User: What is the target, and where does the binder sit?

Reply: It is a DUF1579 domain-containing protein from Bryopsida, possibly just one domain of it. The site is an exposed strand and its neighbouring loops. All structures and outcomes here are model predictions, untested by experiment.

User: These are the sequences, starting from an 86-residue minibinder.

Target: MGCNCSKTPPPEEFRKAVGTWRGTNSEGATVTFVLFSEGSFYYARESGSTKVSYQGPINKWSGGNFDSKPCCFCSWHFELDKPVDGPDGLTMEVNGVRLNYAGIPSVIA

Starting binder: GVEVTFRAEGDFFVLEFRGENGAKIVIYIKAAAGSEASMEEFARRVDKFLTPEEKKNLRKVVEYLKEKSNEENAFIVAFVERYLRQ

Predicted structure:
């Protein structure tokens, strides 16, 4: 018996969140978030010579929130605000970091 | 379950945790120049870079890996327990 492994597409109200998003957090690290229409994601944070990334399926949405569970006993939590149009283009907040839309879903290795 | 590898790729040390259904956590540290790089320095940079929540979840993964017997798990468990205690 394992964890729920199904991919769940984003809710309708978050369809504009599908895409690649980039910005910089308050500590100066570059943040990249990618949401795929089939219900998977990529997240990375990079500062100087150090980078961490997460990726995997999204099993369940609660509004714009979801957990990434690489195993049954641990999870990384993500909270998305709905994308909003602004003077500098489309933006979205991911875990409190304001990111700018940067294109279709794409992960650069 | 969860699998873990630690490897060198070009100028980077790469610590990769692979979970179920393609879930991954990957940590990259650019190797220090010359022979001055050490596991202690690597651990300090990871500890400084990760958030408290990230370290907490990494420790949970390590506790799970302690139940598995293989050389890669033992190395990484010892590394995390010795150097990433917070």
């Amino acid at each position: 018996m394992g964890c729920n492994c199904s991919k769940t597409p984003p809710p309708e109200e978050f369809r504009k969140a599908v895409g690649t998003w980039r910005g910089t957090n308050s500590e100066g690290a570059t943040v990249t978030f990618v949401l795929f229409s089939e219900g998977s994601f990529y997240y990375a944070r990079e500062s100087g010579s150090t980078k961490v990334s997460y990726q995997g399926p999204i099993n369940k949405w609660s509004g714009g929130n979801f957990d990434s569970k690489p195993c049954c006993f641990c999870s990384w939590h993500f909270e998305l605000d709905k994308p909003v149009d602004g003077p500098d283009g489309l933006t979205m907040e991911v875990n409190g970091v304001r990111l700018n839309y940067a294109g279709i879903p794409s992960v650069i290795a | 379950g969860v699998e873990v590898t630690f490897r060198a790729e070009g100028d980077f040390f790469v610590l990769e945790f692979r979970g179920e259904n393609g879930a991954k956590i990957v940590i990259y540290i650019k190797a220090a120049a010359g022979s001055e790089a050490s596991m202690e320095e690597f651990a300090r940079r990871v500890d400084k870079f990760l958030t408290p929540e990230e370290k907490k979840n990494l420790r949970k993964v390590v506790e799970y890996l302690k139940e598995k017997s293989n050389e890669e798990n033992a190395f990484i468990v010892a590394f995390v327990e010795r150097y990433l205690r917070q």

How do they meet?

Reply: The binder's third strand pairs, backbone to backbone, with target Ser49, Lys51, Ser53 and Gln55. Phe49, on its first helix, lies against the target stretch from Arg45 to Val52, and its second helix reaches target Tyr54, Phe73 and Ser75. This is the first parent sequence.

User: What do the binder substitutions Glu36 to Pro and Thr51 to Gln do?

Reply: The mutant is predicted to bind more tightly and becomes the parent sequence. Gln51, in a loop, rests against target Arg45, which the shorter threonine only grazed. Position 36 has no lasting contact either way, and some contacts elsewhere disappear, so the source of the gain is uncertain.

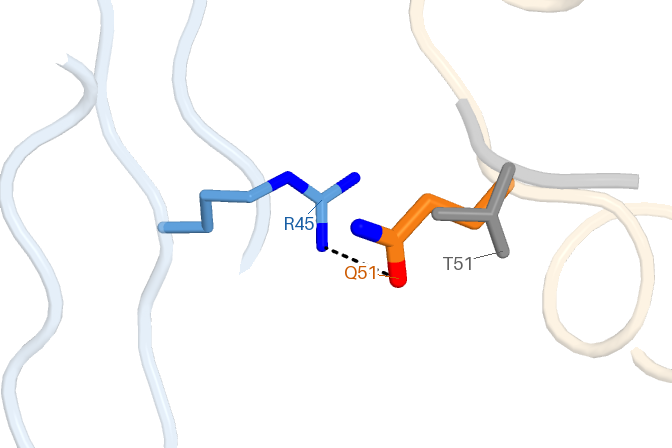
Thr51 to Gln beside target Arg45, with the old side chain gray, the new one orange and target residues blue. In every panel, a dashed line is a polar contact in that particular model; a bond that most other predictions lack is treated as absent in the text.

User: Next, Ala23 to Ile, Phe49 to Trp, Glu54 to Val and Asn57 to Tyr?

Reply: Predicted affinity is far lower. The binder shifts, and Trp49 loses phenylalanine's contacts with target Thr50, Lys51 and Val52. Val54 cannot keep glutamate's salt bridge to target Arg45 or hydrogen bond to Tyr54, and Tyr57 drops the bond to target Ser75. New packing by Ile23 and Tyr57 apparently cannot compensate.

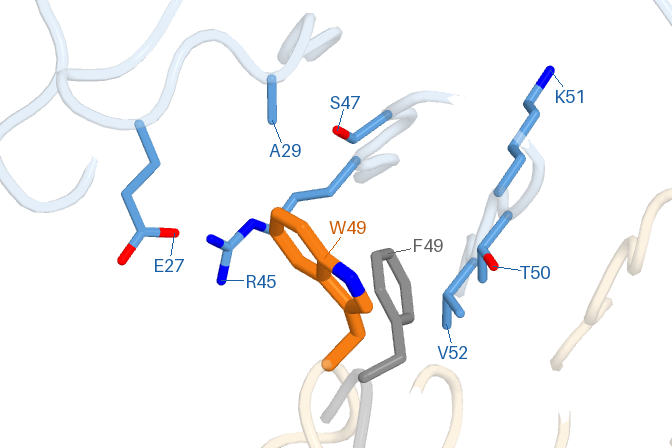
Phe49 to Trp, with target Arg45, Ser47, Thr50, Lys51 and Val52.

User: And Gly22 to Pro, Ala23 to Phe, Tyr28 to Gln and Lys60 to Arg?

Reply: Predicted affinity is essentially unchanged. Phe23 extends to target Cys71 and Cys74, Arg60 bonds to the target backbone at Phe73, and Pro22 only brushes the surface. Gln28 keeps the strand pairing but loses tyrosine's packing against target Lys51, so gains and losses may cancel.

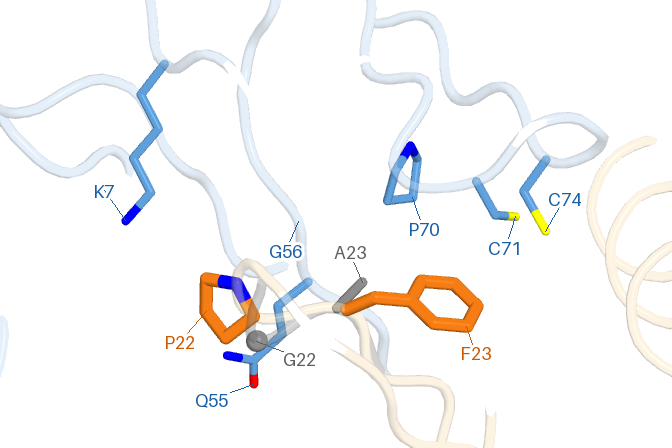
Ala23 to Phe and Gly22 to Pro, with target Gln55, Pro70, Cys71 and Cys74.

User: What about Ile29 to Val with Gln51 to Thr?

Reply: The predicted effect is neutral. The shorter side chains draw back from target Thr50 and Arg45 respectively, while binder Arg45 regains a hydrogen bond to target Ser49. Neither weakened contact seems essential.

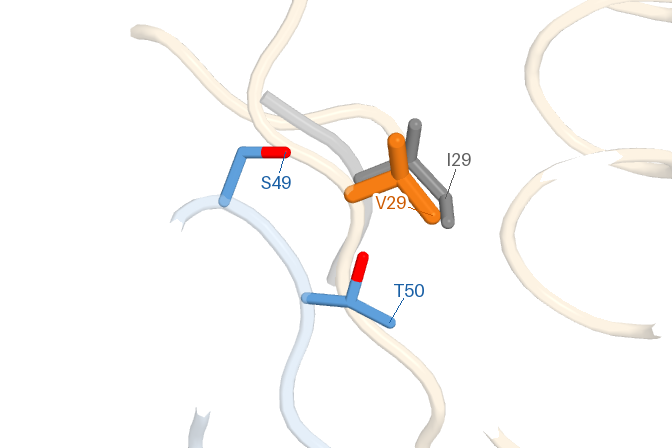
Ile29 to Val, with target Ser49 and Thr50.

User: Lys24 to Asn and Ile27 to Ala?

Reply: This mutant underperforms badly in silico. Asn24 loses lysine's backbone pairing and packing with target Gln55. Ile27 hardly met the target, but alanine may support the binder's fold less well. Both replacements also favor strands less, which could loosen the paired edge.

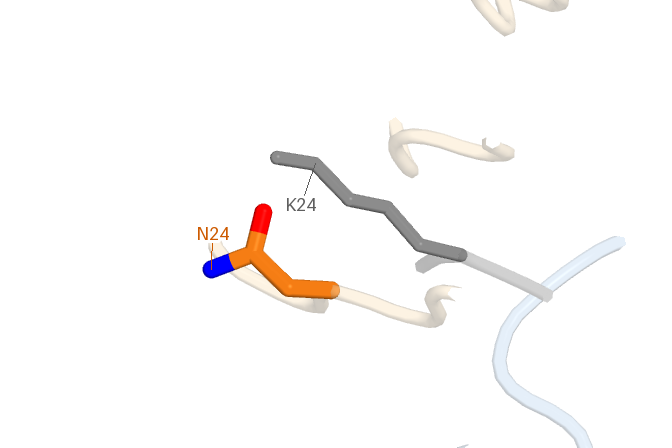
Lys24 to Asn, with the old binder laid onto the new pose and no target residue near enough to draw.

User: How about Val26 to Gly and Phe49 to Leu?

Reply: It is predicted to bind more weakly. Gly26 still pairs with target Ser53, though glycine makes strands more flexible. Leu49 bonds to the backbone of target Arg45 but loses the ring's packing against that residue and Ser47. Either substitution could be responsible.

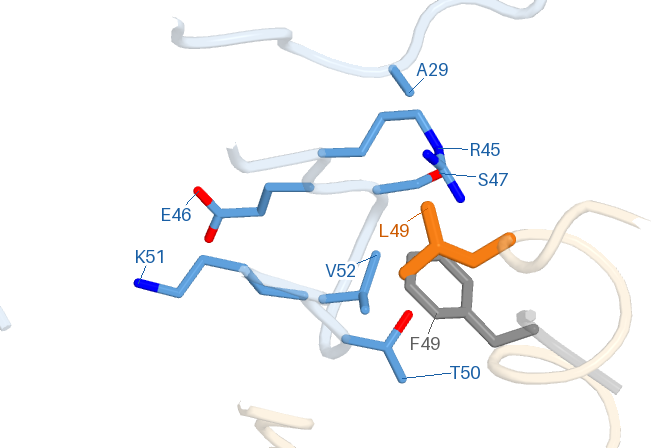
Phe49 to Leu, with target Arg45, Ser47, Thr50, Lys51 and Val52.

User: Gly19 to Phe with Ile29 to Val?

Reply: Predicted affinity is higher, and this becomes the parent sequence. Glycine made no lasting contact, whereas Phe19, on the second strand, covers target Pro70 and Cys71, a nonpolar patch suited to a ring. Binder Glu20 and Asn21 gain hydrogen bonds to the target backbone, while Val29 eases away from target Thr50. Valine's earlier neutral showing points toward Phe19, though neither is tested alone.

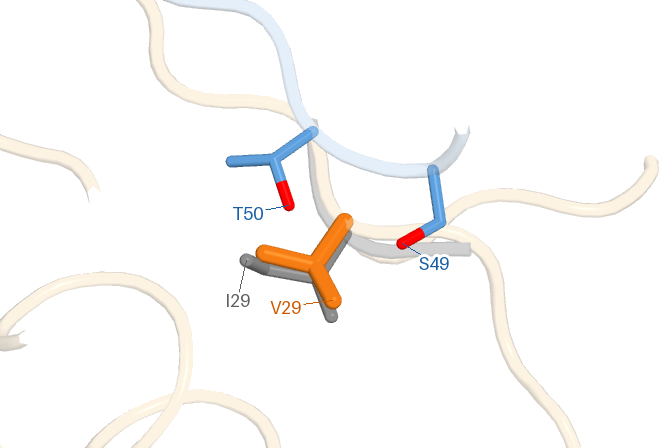
Ile29 to Val, with target Ser49 and Thr50.

User: Phe12 to Trp and Ala23 to Ser?

Reply: The mutant performs on a par with its parent in silico. The larger Trp12 settles against target Ser49 and Thr50, which phenylalanine scarcely reached. Ser23 keeps alanine's contact with target Pro70 but loses Trp76, perhaps offsetting that.

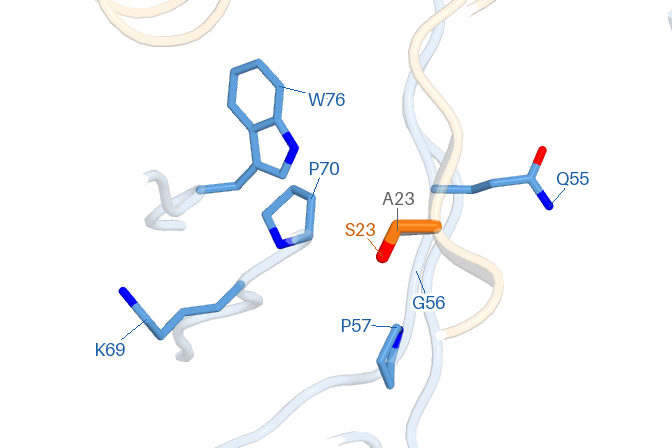
Ala23 to Ser, with target Pro57, Pro70 and Trp76.

User: What happens with Val26 to Tyr and Phe49 to Gln?

Reply: The predicted effect is negative. Tyr26 preserves the pairing with target Ser53. Gln49 hydrogen-bonds to target Arg45 and Ser47 but gives up packing against Arg45, Lys51 and Val52. Polar bonds may be a poor exchange for a broad ring here, although Tyr26 could contribute.

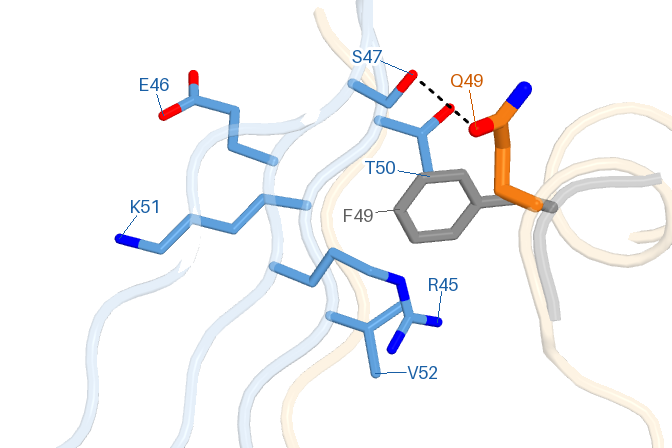
Phe49 to Gln, with target Arg45, Ser47, Thr50, Lys51 and Val52.

User: Lys24 to Arg and Gln51 to Thr?

Reply: Predicted affinity holds steady. Arginine, long and positive like lysine, keeps the pairing and packing with target Gln55. Thr51 again retreats from target Arg45 at no evident cost.

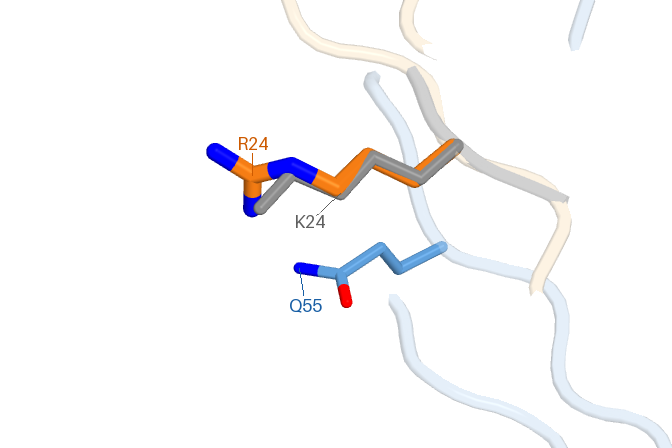
Lys24 to Arg, with target Gln55.

User: And Lys24 to Arg with Ile25 to Gln?

Reply: Little changes in predicted binding. Arg24 behaves as before. Gln25 retains isoleucine's packing against target Tyr54 and Trp76 and adds a hydrogen bond to Tyr54, so this aromatic patch seems to accept a polar neighbour.

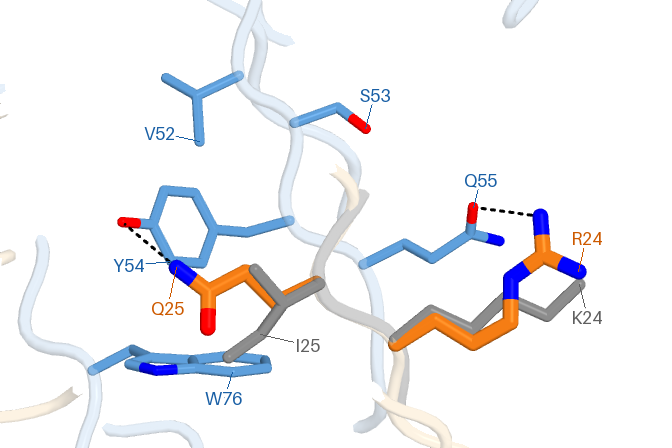
Lys24 to Arg and Ile25 to Gln, with target Tyr54, Gln55 and Trp76.

User: Phe19 to Ile, Phe49 to Trp, Glu54 to Asp and Lys60 to Glu?

Reply: It is predicted to bind about as tightly as the parent sequence. Ile19 stays on target Pro70, trading Cys71 for Trp76, and Glu60 moves from target Phe73 to Cys74 and Ser75. This time Trp49 covers target Thr50 through Val52, and Asp54 keeps the salt bridge and hydrogen bond. Tryptophan alone therefore seems unlikely to explain the earlier drop.

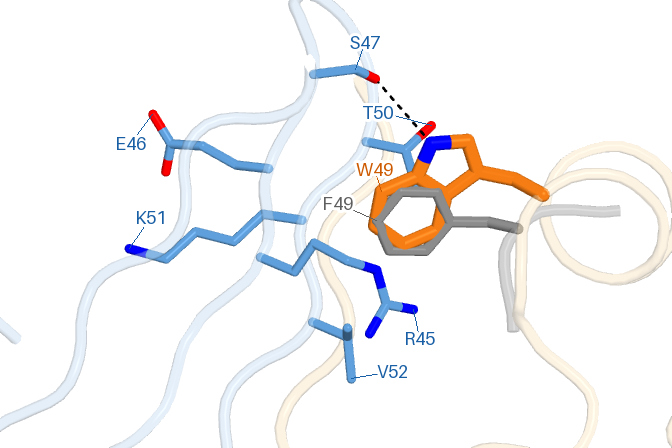
Phe49 to Trp, with target Arg45, Glu46, Ser47, Thr50, Lys51 and Val52.

User: Val26 to Ser and Tyr28 to Leu?

Reply: There is no clear predicted effect. Leu28 loses tyrosine's packing against target Lys51, but the pairing with target Ser53 and Lys51 survives. Those bonds use the backbone, which probably explains the tolerance.

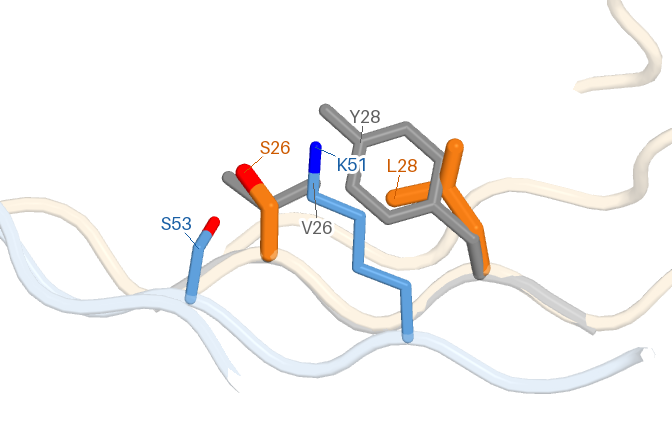
Tyr28 to Leu and Val26 to Ser, with target Lys51 and Ser53.

User: What of Asn21 to Asp and Glu54 to Gln?

Reply: Predicted affinity is lower. Asp21 loses asparagine's hydrogen bonds to the target backbone at Asn4 and Lys69, plausibly because its side chain cannot donate them. Gln54 still bonds to target Arg45, but lacks the salt bridge and the bond to Tyr54. Either loss could matter.

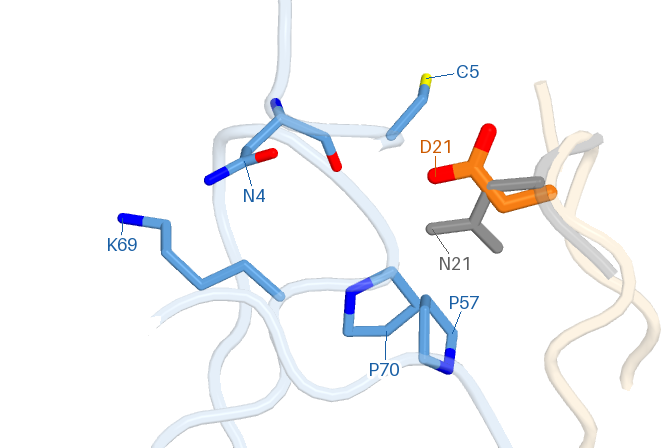
Asn21 to Asp, with target Asn4, Cys5, Pro57, Lys69 and Pro70.

User: Phe12 to Trp, Ile25 to Gln, Val26 to Ile and Glu53 to Arg?

Reply: This mutant outperforms the parent sequence in silico and replaces it. Trp12 again meets target Ser49 and Thr50, Gln25 bonds to target Tyr54, and Ile26 keeps the strand pairing. Arg53, on the second helix, reaches target His77, where glutamate had no lasting contact. Trp12 and Gln25 each appeared in neutral mutants, and no substitution can be credited individually.

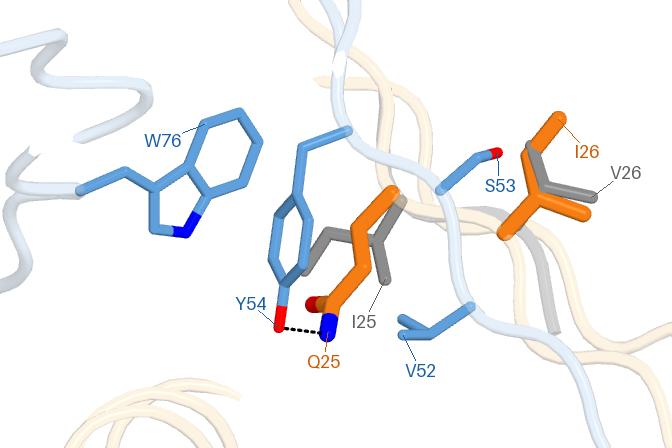
Ile25 to Gln and Val26 to Ile, with target Val52, Ser53, Tyr54 and Trp76.

User: Ala23 to Trp, Phe49 to Ile, Gln51 to Trp and Asn57 to Gln?

Reply: It is predicted to bind much more weakly. Trp23 spreads across target Tyr54 through Pro57, but binder Phe19 and Asn21 lose contacts, suggesting crowding. Ile49 loses packing against target Arg45 and Val52. Trp51 stays on target Arg45, and Gln57 keeps the bond to target Ser75.

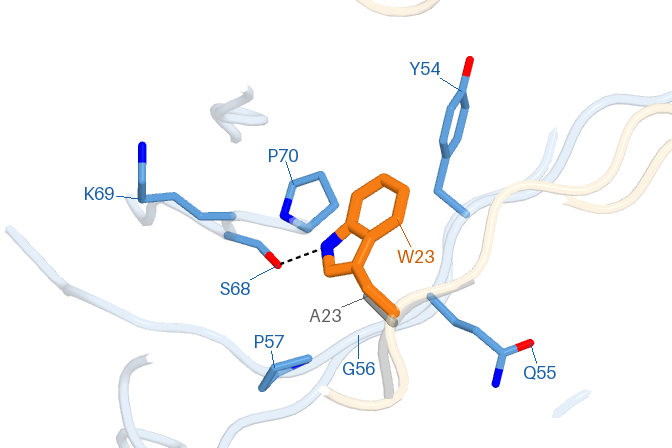
Ala23 to Trp, with target Tyr54, Gln55, Pro57, Ser68 and Pro70.

User: Which design comes out best?

Reply: The one carrying Trp12, Phe19, Gln25, Ile26, Val29, Pro36, Gln51 and Arg53. Its predicted affinity is far above the start's, and its interface is modelled with confidence.

Final binder: GVEVTFRAEGDWFVLEFRFENGAKQIIYVKAAAGSPASMEEFARRVDKFLQPREKKNLRKVVEYLKEKSNEENAFIVAFVERYLRQ

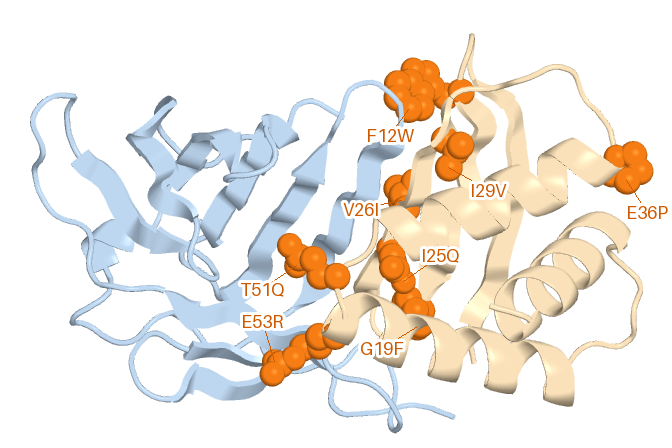
The final complex, target pale blue and binder pale orange, with side chains that differ from the start as orange spheres.

User: What does this target want from a binder?

Reply: The substitutions come in groups, so these preferences are inferred. The predictions favor an intact strand pairing through binder positions 24, 26, 28 and 30, with lysine or arginine at 24 and more freedom at 26 and 28. They favor an aromatic ring at 49 over target Arg45 through Val52, and an acid at 54 facing target Arg45 and Tyr54.

Around target Pro70, they favor a sizeable hydrophobic residue at binder position 19 and asparagine at 21. Binder Trp12, Gln25 and Arg53 together extend the contacts with target Thr50, Tyr54 and His77.

They argue against breaking the pairing with target Gln55, removing the ring at binder position 49 or the charge at 54, and possibly against tryptophan at 23.